The target was an SH3b domain-containing protein from Treponema, shown here as a sequence that may cover just one domain. The binder was a 125-residue nanobody, numbered sequentially rather than by an antibody scheme.

Target sequence: MKYYIYITLLFFLSSFFLSCSKTKPISLELKNPDCMNPDIQWALINEPFVAYRSEGDFDSNITAHGRLGDVERIIGVLRTKDLVWYRFSKGWLDASSILVYDTELKAQTGSKYLLEKK

Starting nanobody: QVQLQESGGGLVQAGGSLRLSCAASGRTIRHYLMGWFRQAPGKEREFVAAISSRGRSTKYVDSVKGRFTISRDNSKNTVYLEMNSLKPEDTAVYYCGATKAPDGFSPDEEKYGYWGQGTQVTVSS

The predicted pose of the binder on its target:
């Protein structure tokens, strides 16, 4: 149904306009949210295979797959008592599946290292 | 990176029991689906059992249902396979595997990113 896709996009766009300044929005749903940190972060997948999830929960639907060495921009964080989840355009991954870098170049350099060891 | 080491294999008479252990190091396995596979001489490796990361759900190949029990103890970073009523056809090298890309209970060995070296189980008639 195309109608549900349009509704989802509308809600997604409105969420973008709620963030601070010129950085991409971060959604913090379980804790007192901070204004968006202006520094952009990048994830390096550090597992042979991962499954992105529709929510920060291992029981939620799979939305995409990823592999060792993939570099993706982090666009959100969900912090719980025991586990941190990171949001990507493809879906959510848990913190234990990734390494976090403050620049894309550092993440890409880390990726090259991981893939050469394999 | 996760390193897996199986133990508890050996020689046992038909009808006997063994308990296999898969000790993990490097990282906690609490967020991995864990599986047991086996490979008999001259055969392809086959799925035996899997257990979800929280331990709430399990899956078994039909030939071992009711005889084998998979379990896990995340505080000890270890997965177990309790094998009862063993038959000569259970003779194989048993391998432990781990995955973070489960689509349900990933019986497909290609989904597993980490493997142990295996432990031999031999069931005499």
């Amino acid at each position: 149904m195309k109608y549900y896709i349009y509704i989802t996009l509308l809600f997604f766009l409105s969420s973008f306009f709620l963030s601070c300044s010129k950085t991409k929005p971060i959604s913090l749903e379980l804790k007192n949210p901070d204004c968006m940190n202006p520094d952009i972060q990048w994830a390096l997948i550090n597992e042979p295979f991962v499954a992105y999830r529709s929510e920060g929960d291992f029981d939620s639907n799979i939305t995409a797959h990823g592999r060792l060495g993939d570099v993706e921009r982090i666009i959100g964080v969900l912090r719980t008592k025991d586990l941190v989840w990171y949001r990507f355009s493809k879906g959510w991954l848990d913190a234990s599946s990734i390494l976090v870098y403050d620049t894309e170049l550092k993440a890409q350099t880390g990726s090259k290292y991981l893939l050469e060891k394999k | 990176q996760v390193q897996l080491q199986e133990s508890g294999g050996g020689l046992v008479q038909a009808g006997g029991s063994l308990r296999l252990s898969c000790a993990a190091s490097g990282r906690t396995i609490r967020h991995y689906l864990m599986g047991w596979f086996r490979q008999a001489p001259g055969k392809e490796r086959e799925f035996v059992a899997a257990i979800s990361s929280r331990g709430r759900s399990t899956k078994y190949v039909d030939s071992v249902k009711g005889r084998f029990t998979i379990s896990r103890d995340n505080s000890k970073n270890t997965v177990y396979l309790e094998m009862n009523s063993l038959k000569p056809e259970d003779t194989a090298v048993y391998y432990c595997g781990a995955t973070k890309a489960p689509d349900g209970f990933s019986p497909d060995e290609e989904k597993y990113g980490y493997w142990g070296q295996g432990t031999q189980v031999t069931v005499s008639s």

The target site combined strand residues (F49, V50, A51, R53, H65, D94), loop residues (E47, P48, D57, F58, D59, I62, D82, L83) and helical S96 and S97, mixing acidic groups with nonpolar surface. None of these binders was made or tested; all structures and binding effects were computed. The starting nanobody, which could not be placed reliably on the target, served as the first lead.

For the candidate with R27S and Y32V, both in CDR1, we'd expect weaker binding than the start's. The swaps removed a positive charge and an aromatic ring, but neither design docked convincingly, so contacts could not explain the loss. Both were dropped.

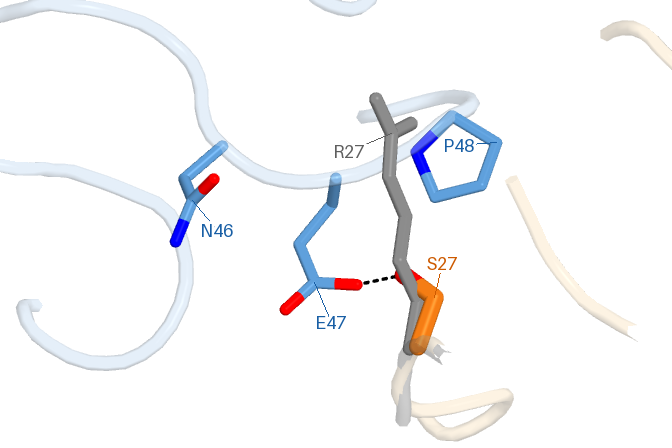
R27S near target N46, E47 and P48, with the old binder overlaid on the new pose (old side chain gray, new orange, target residues blue). In every panel, a dashed line is a polar contact in that particular model; the text follows the consensus of the predictions, so the two can differ.

E110M, in CDR3, drew a prediction of no difference. The glutamate had no dependable placement, and the methionine only grazed target F49. The start remained the current lead.

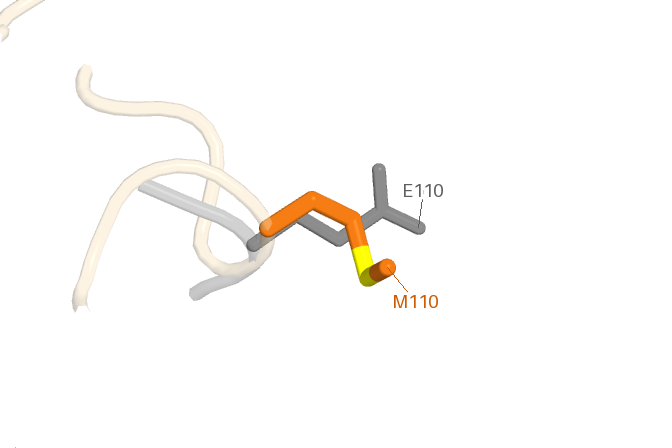
E110M, with no target residue close enough to draw.

After R54S in CDR2 and Y112F in CDR3, the modelled interface was plausibly more stable. The nanobody now had a credible pose, with S54 just reaching target D59 and F112 making no lasting contact. Such sparse contacts did not explain the gain or single out either swap. Both were kept.

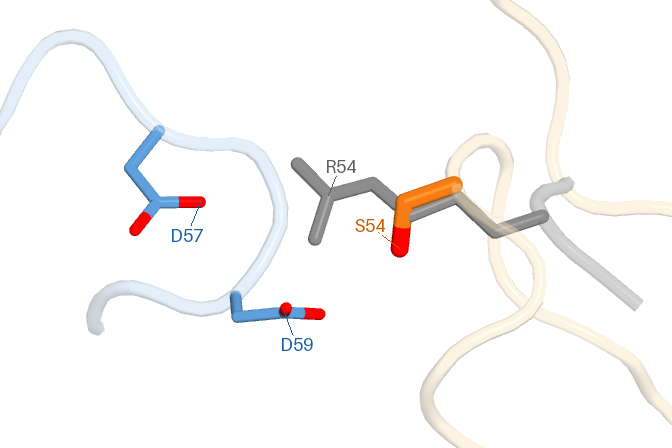
R54S with target D57 and D59.

P102G, in CDR3, likely made the nanobody a tighter binder than the current lead. Proline had brushed target R53 and I62, whereas glycine hydrogen-bonded to R53 through its backbone. Binder D103 also settled against I62, while A101 left target A51. Removing the rigid proline ring may have let the loop present its backbone better. The swap was kept.

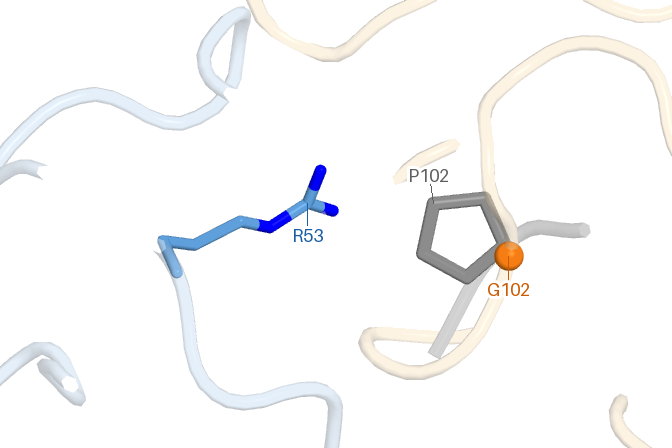
P102G with target R53.

Relative to the current lead, S54G in CDR2 left the predicted association about the same. Serine had by now formed a hydrogen bond to target D59, and glycine gave it up, suggesting that the bond contributed little. Serine stayed.

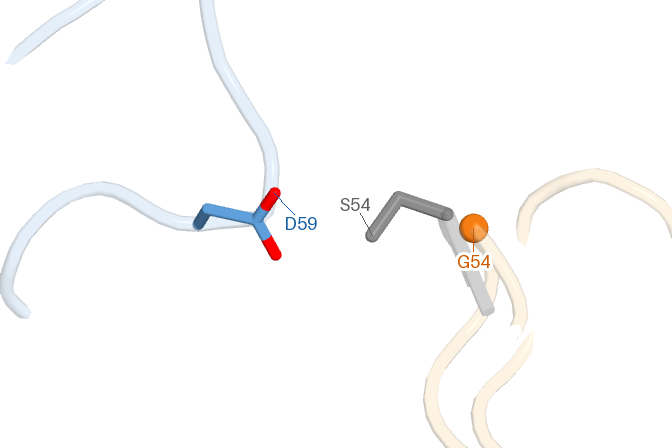
S54G with target D59.

With Y32W in CDR1 and Y114R in CDR3, engagement was predicted to be severely impaired. Both tyrosines had hydrogen-bonded to target E47, with Y32 also resting against it and Y114 against P48. The candidate had no reliable pose. Losing both hydroxyls around one carboxylate was a plausible cause, though the swaps could not be separated. Neither was kept.

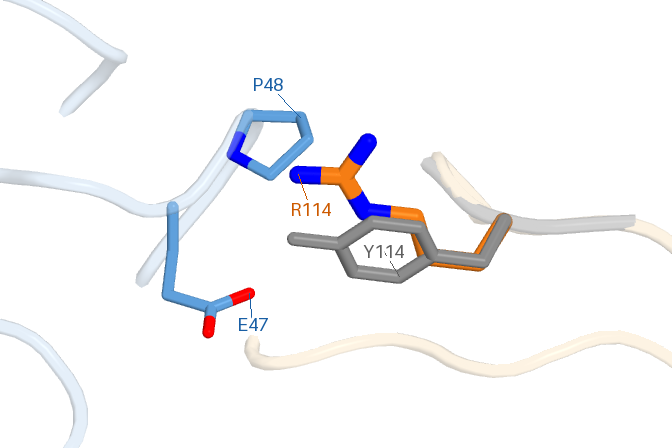
Y114R with target E47 and P48, the variant overlaid on the earlier design's pose.

For R56I, in CDR2, we'd expect binding on par with the current lead's. Arginine's salt bridge to target D59 disappeared, isoleucine found no steady partner, and binder Q1 gained a hydrogen bond to target N46. The bridge may have been dispensable, or its loss offset. R56 stayed.

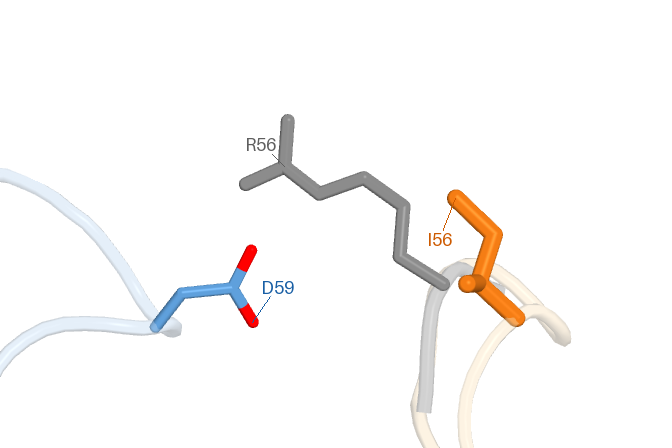
R56I with target D59.

For K111R with Y114H, both in CDR3, the computed call was worse. Lysine had skimmed target F49, whereas arginine lay against H65 and hydrogen-bonded to it. Histidine retained tyrosine's bond to E47 and its packing on P48, and binder K100 gained contact with V50. These added contacts did not account for the loss, and both swaps were discarded.

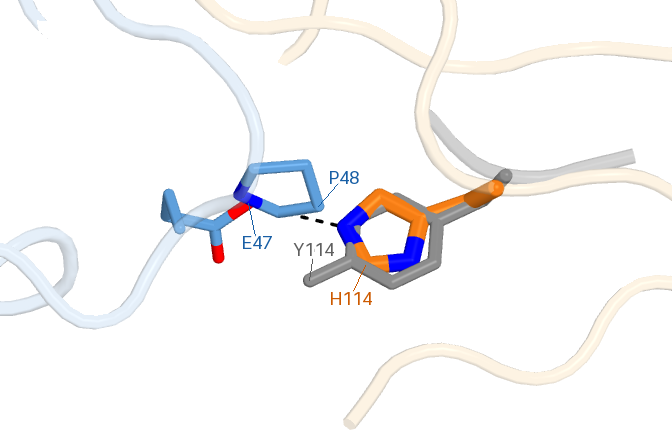
Y114H with target E47 and P48.

After Y32W in CDR1 and G113A in CDR3, the modelled interface was plausibly far less stable. Y32 had bonded to and packed against target E47, and G113 had lightly touched P48 and F49; now no convincing pose remained. Tryptophan's recurrence in a large loss made it a suspect, although alanine might also have crowded or stiffened the loop. Both were dropped.

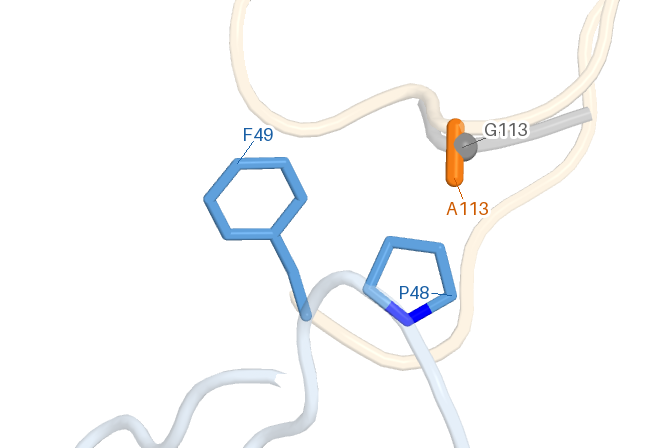
G113A with target P48 and F49.

L33F in CDR1 with E109G in CDR3 likely made a tighter binder. Leucine had made no steady contact, while phenylalanine just reached target R53 and F58; position 109 lacked a partner before and after. Binder K100 gained packing on V50, and D103 lost it on I62. The larger ring or one less negative charge near an acidic site might have helped. Both swaps entered the current lead.

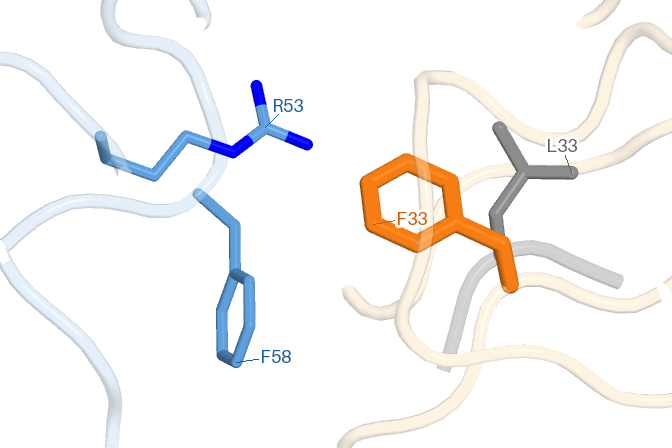
L33F with target R53 and F58.

Relative to that lead, P107V in CDR3 strengthened the predicted association. Neither residue held the target, but binder K100 gained a backbone hydrogen bond to R53 and D103 returned to I62. The effect was presumably indirect, through loop shape. Valine was kept.

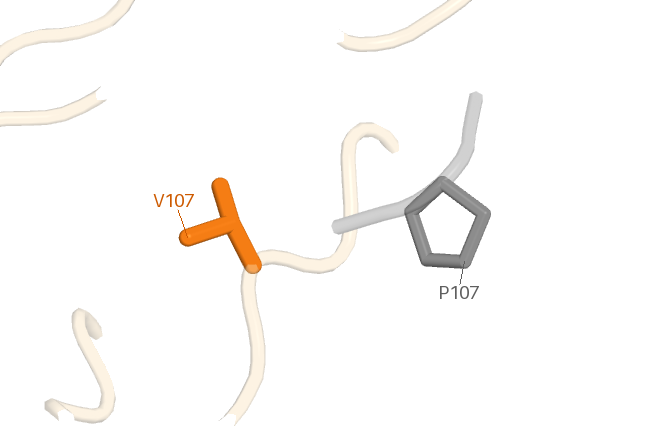
P107V, with the old binder overlaid on the new pose and no target residue close enough to draw.

With H31N in CDR1, engagement would likely be impaired. Histidine had packed against target F58 and L83. Asparagine kept F58 and added a hydrogen bond to S96, but lost L83. A ring covering this nonpolar patch seemed worth more than the new polar bond, and H31 stayed.

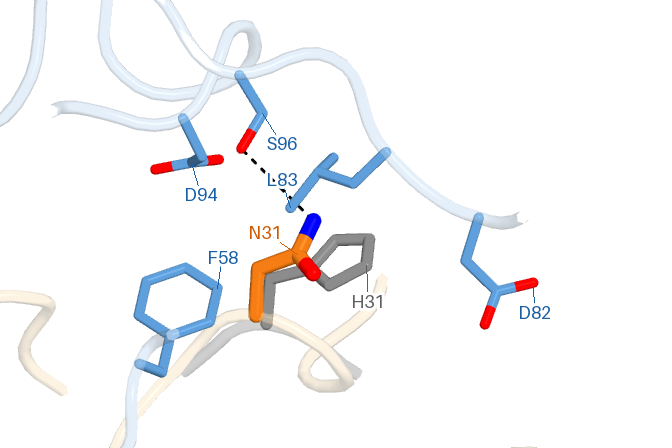
H31N with target F58, D82, L83, D94 and S96.

For G104I, in CDR3, we'd expect stronger binding than the current lead's. Neither residue made steady target contact. Binder S54 recovered its bond to D59, which had lapsed, while F33 lost packing on R53 and F58. That exchange did not clearly explain the gain; isoleucine may have restrained the loop. It was kept.

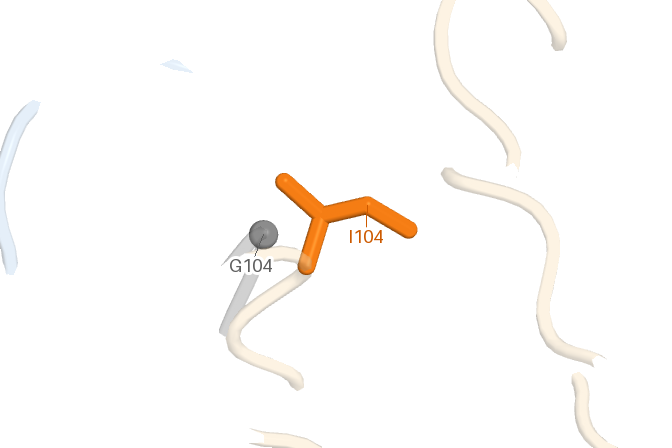
G104I, with no target residue close enough to draw.

For R27S in CDR1 with K100S in CDR3, the computed call was far worse. R27 had formed a salt bridge with target E47 and a hydrogen bond to the S96 backbone. K100 had bridged to D94, bonded to S96, packed on E47 and V50, and used its backbone to bond to R53. The candidate adopted a different pose, with S27 grazing F49 and S100 lying on F49 and H65, with a backbone bond to the latter. Short, neutral serines probably could not replace these long, positive side chains, though each swap's share was unknown. Both were dropped.

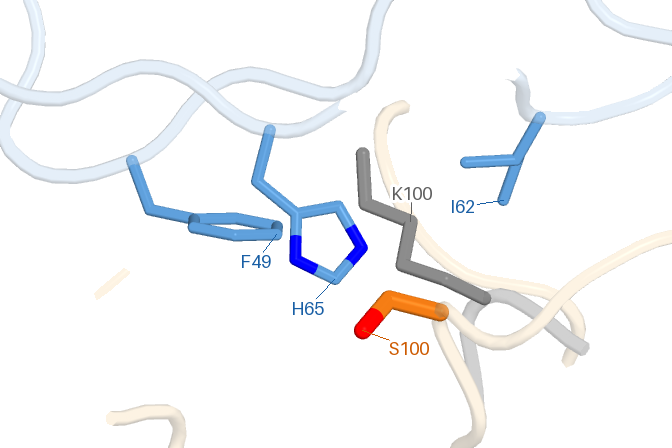
K100S with target F49, I62 and H65, the old binder overlaid on the new pose.

After S54T, in CDR2, the modelled interface was plausibly as stable as before. Threonine preserved the hydrogen bond to target D59, while binder K100 lost its backbone bond to R53 without evident cost. Serine stayed.

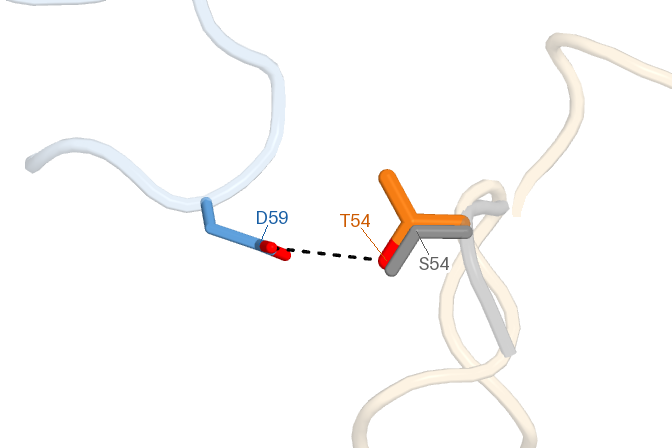
S54T with target D59.

The best design was therefore the one reached with G104I, carrying L33F, R54S, P102G, G104I, P107V, E109G and Y112F. It had a confidently modelled interface and was predicted to bind far better than the start.

Final nanobody: QVQLQESGGGLVQAGGSLRLSCAASGRTIRHYFMGWFRQAPGKEREFVAAISSSGRSTKYVDSVKGRFTISRDNSKNTVYLEMNSLKPEDTAVYYCGATKAGDIFSVDGEKFGYWGQGTQVTVSS

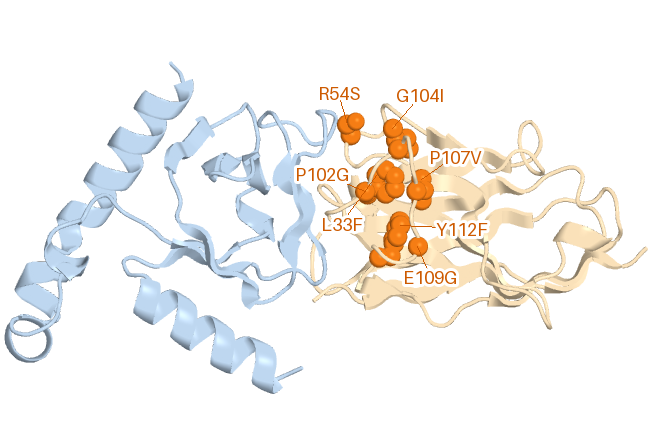
The final complex, with the target pale blue, the binder pale orange and side chains that differ from the start as orange spheres.

The predictions favored long, positive side chains at binder positions 27 and 100, facing target E47 and D94, and tyrosines at 32 and 114, hydrogen-bonding to E47. Every candidate that replaced any of these fared worse, although always with two swaps at once. They also favored the H31 ring over target F58 and L83, and glycine at 102, offering its backbone to R53, flanked by A101 on F49 and V50 and D103 on I62. Away from direct contact, CDR3 did better with valine at 107 and isoleucine at 104.

The CDR2 contacts with target D57 and D59 looked more forgiving: serine, glycine and threonine were comparable at 54, as were arginine and isoleucine at 56. The predictions argued against proline at 102 or 107, asparagine at 31 and, less certainly, tryptophan at 32 or stripping the positive charges from 27 and 100.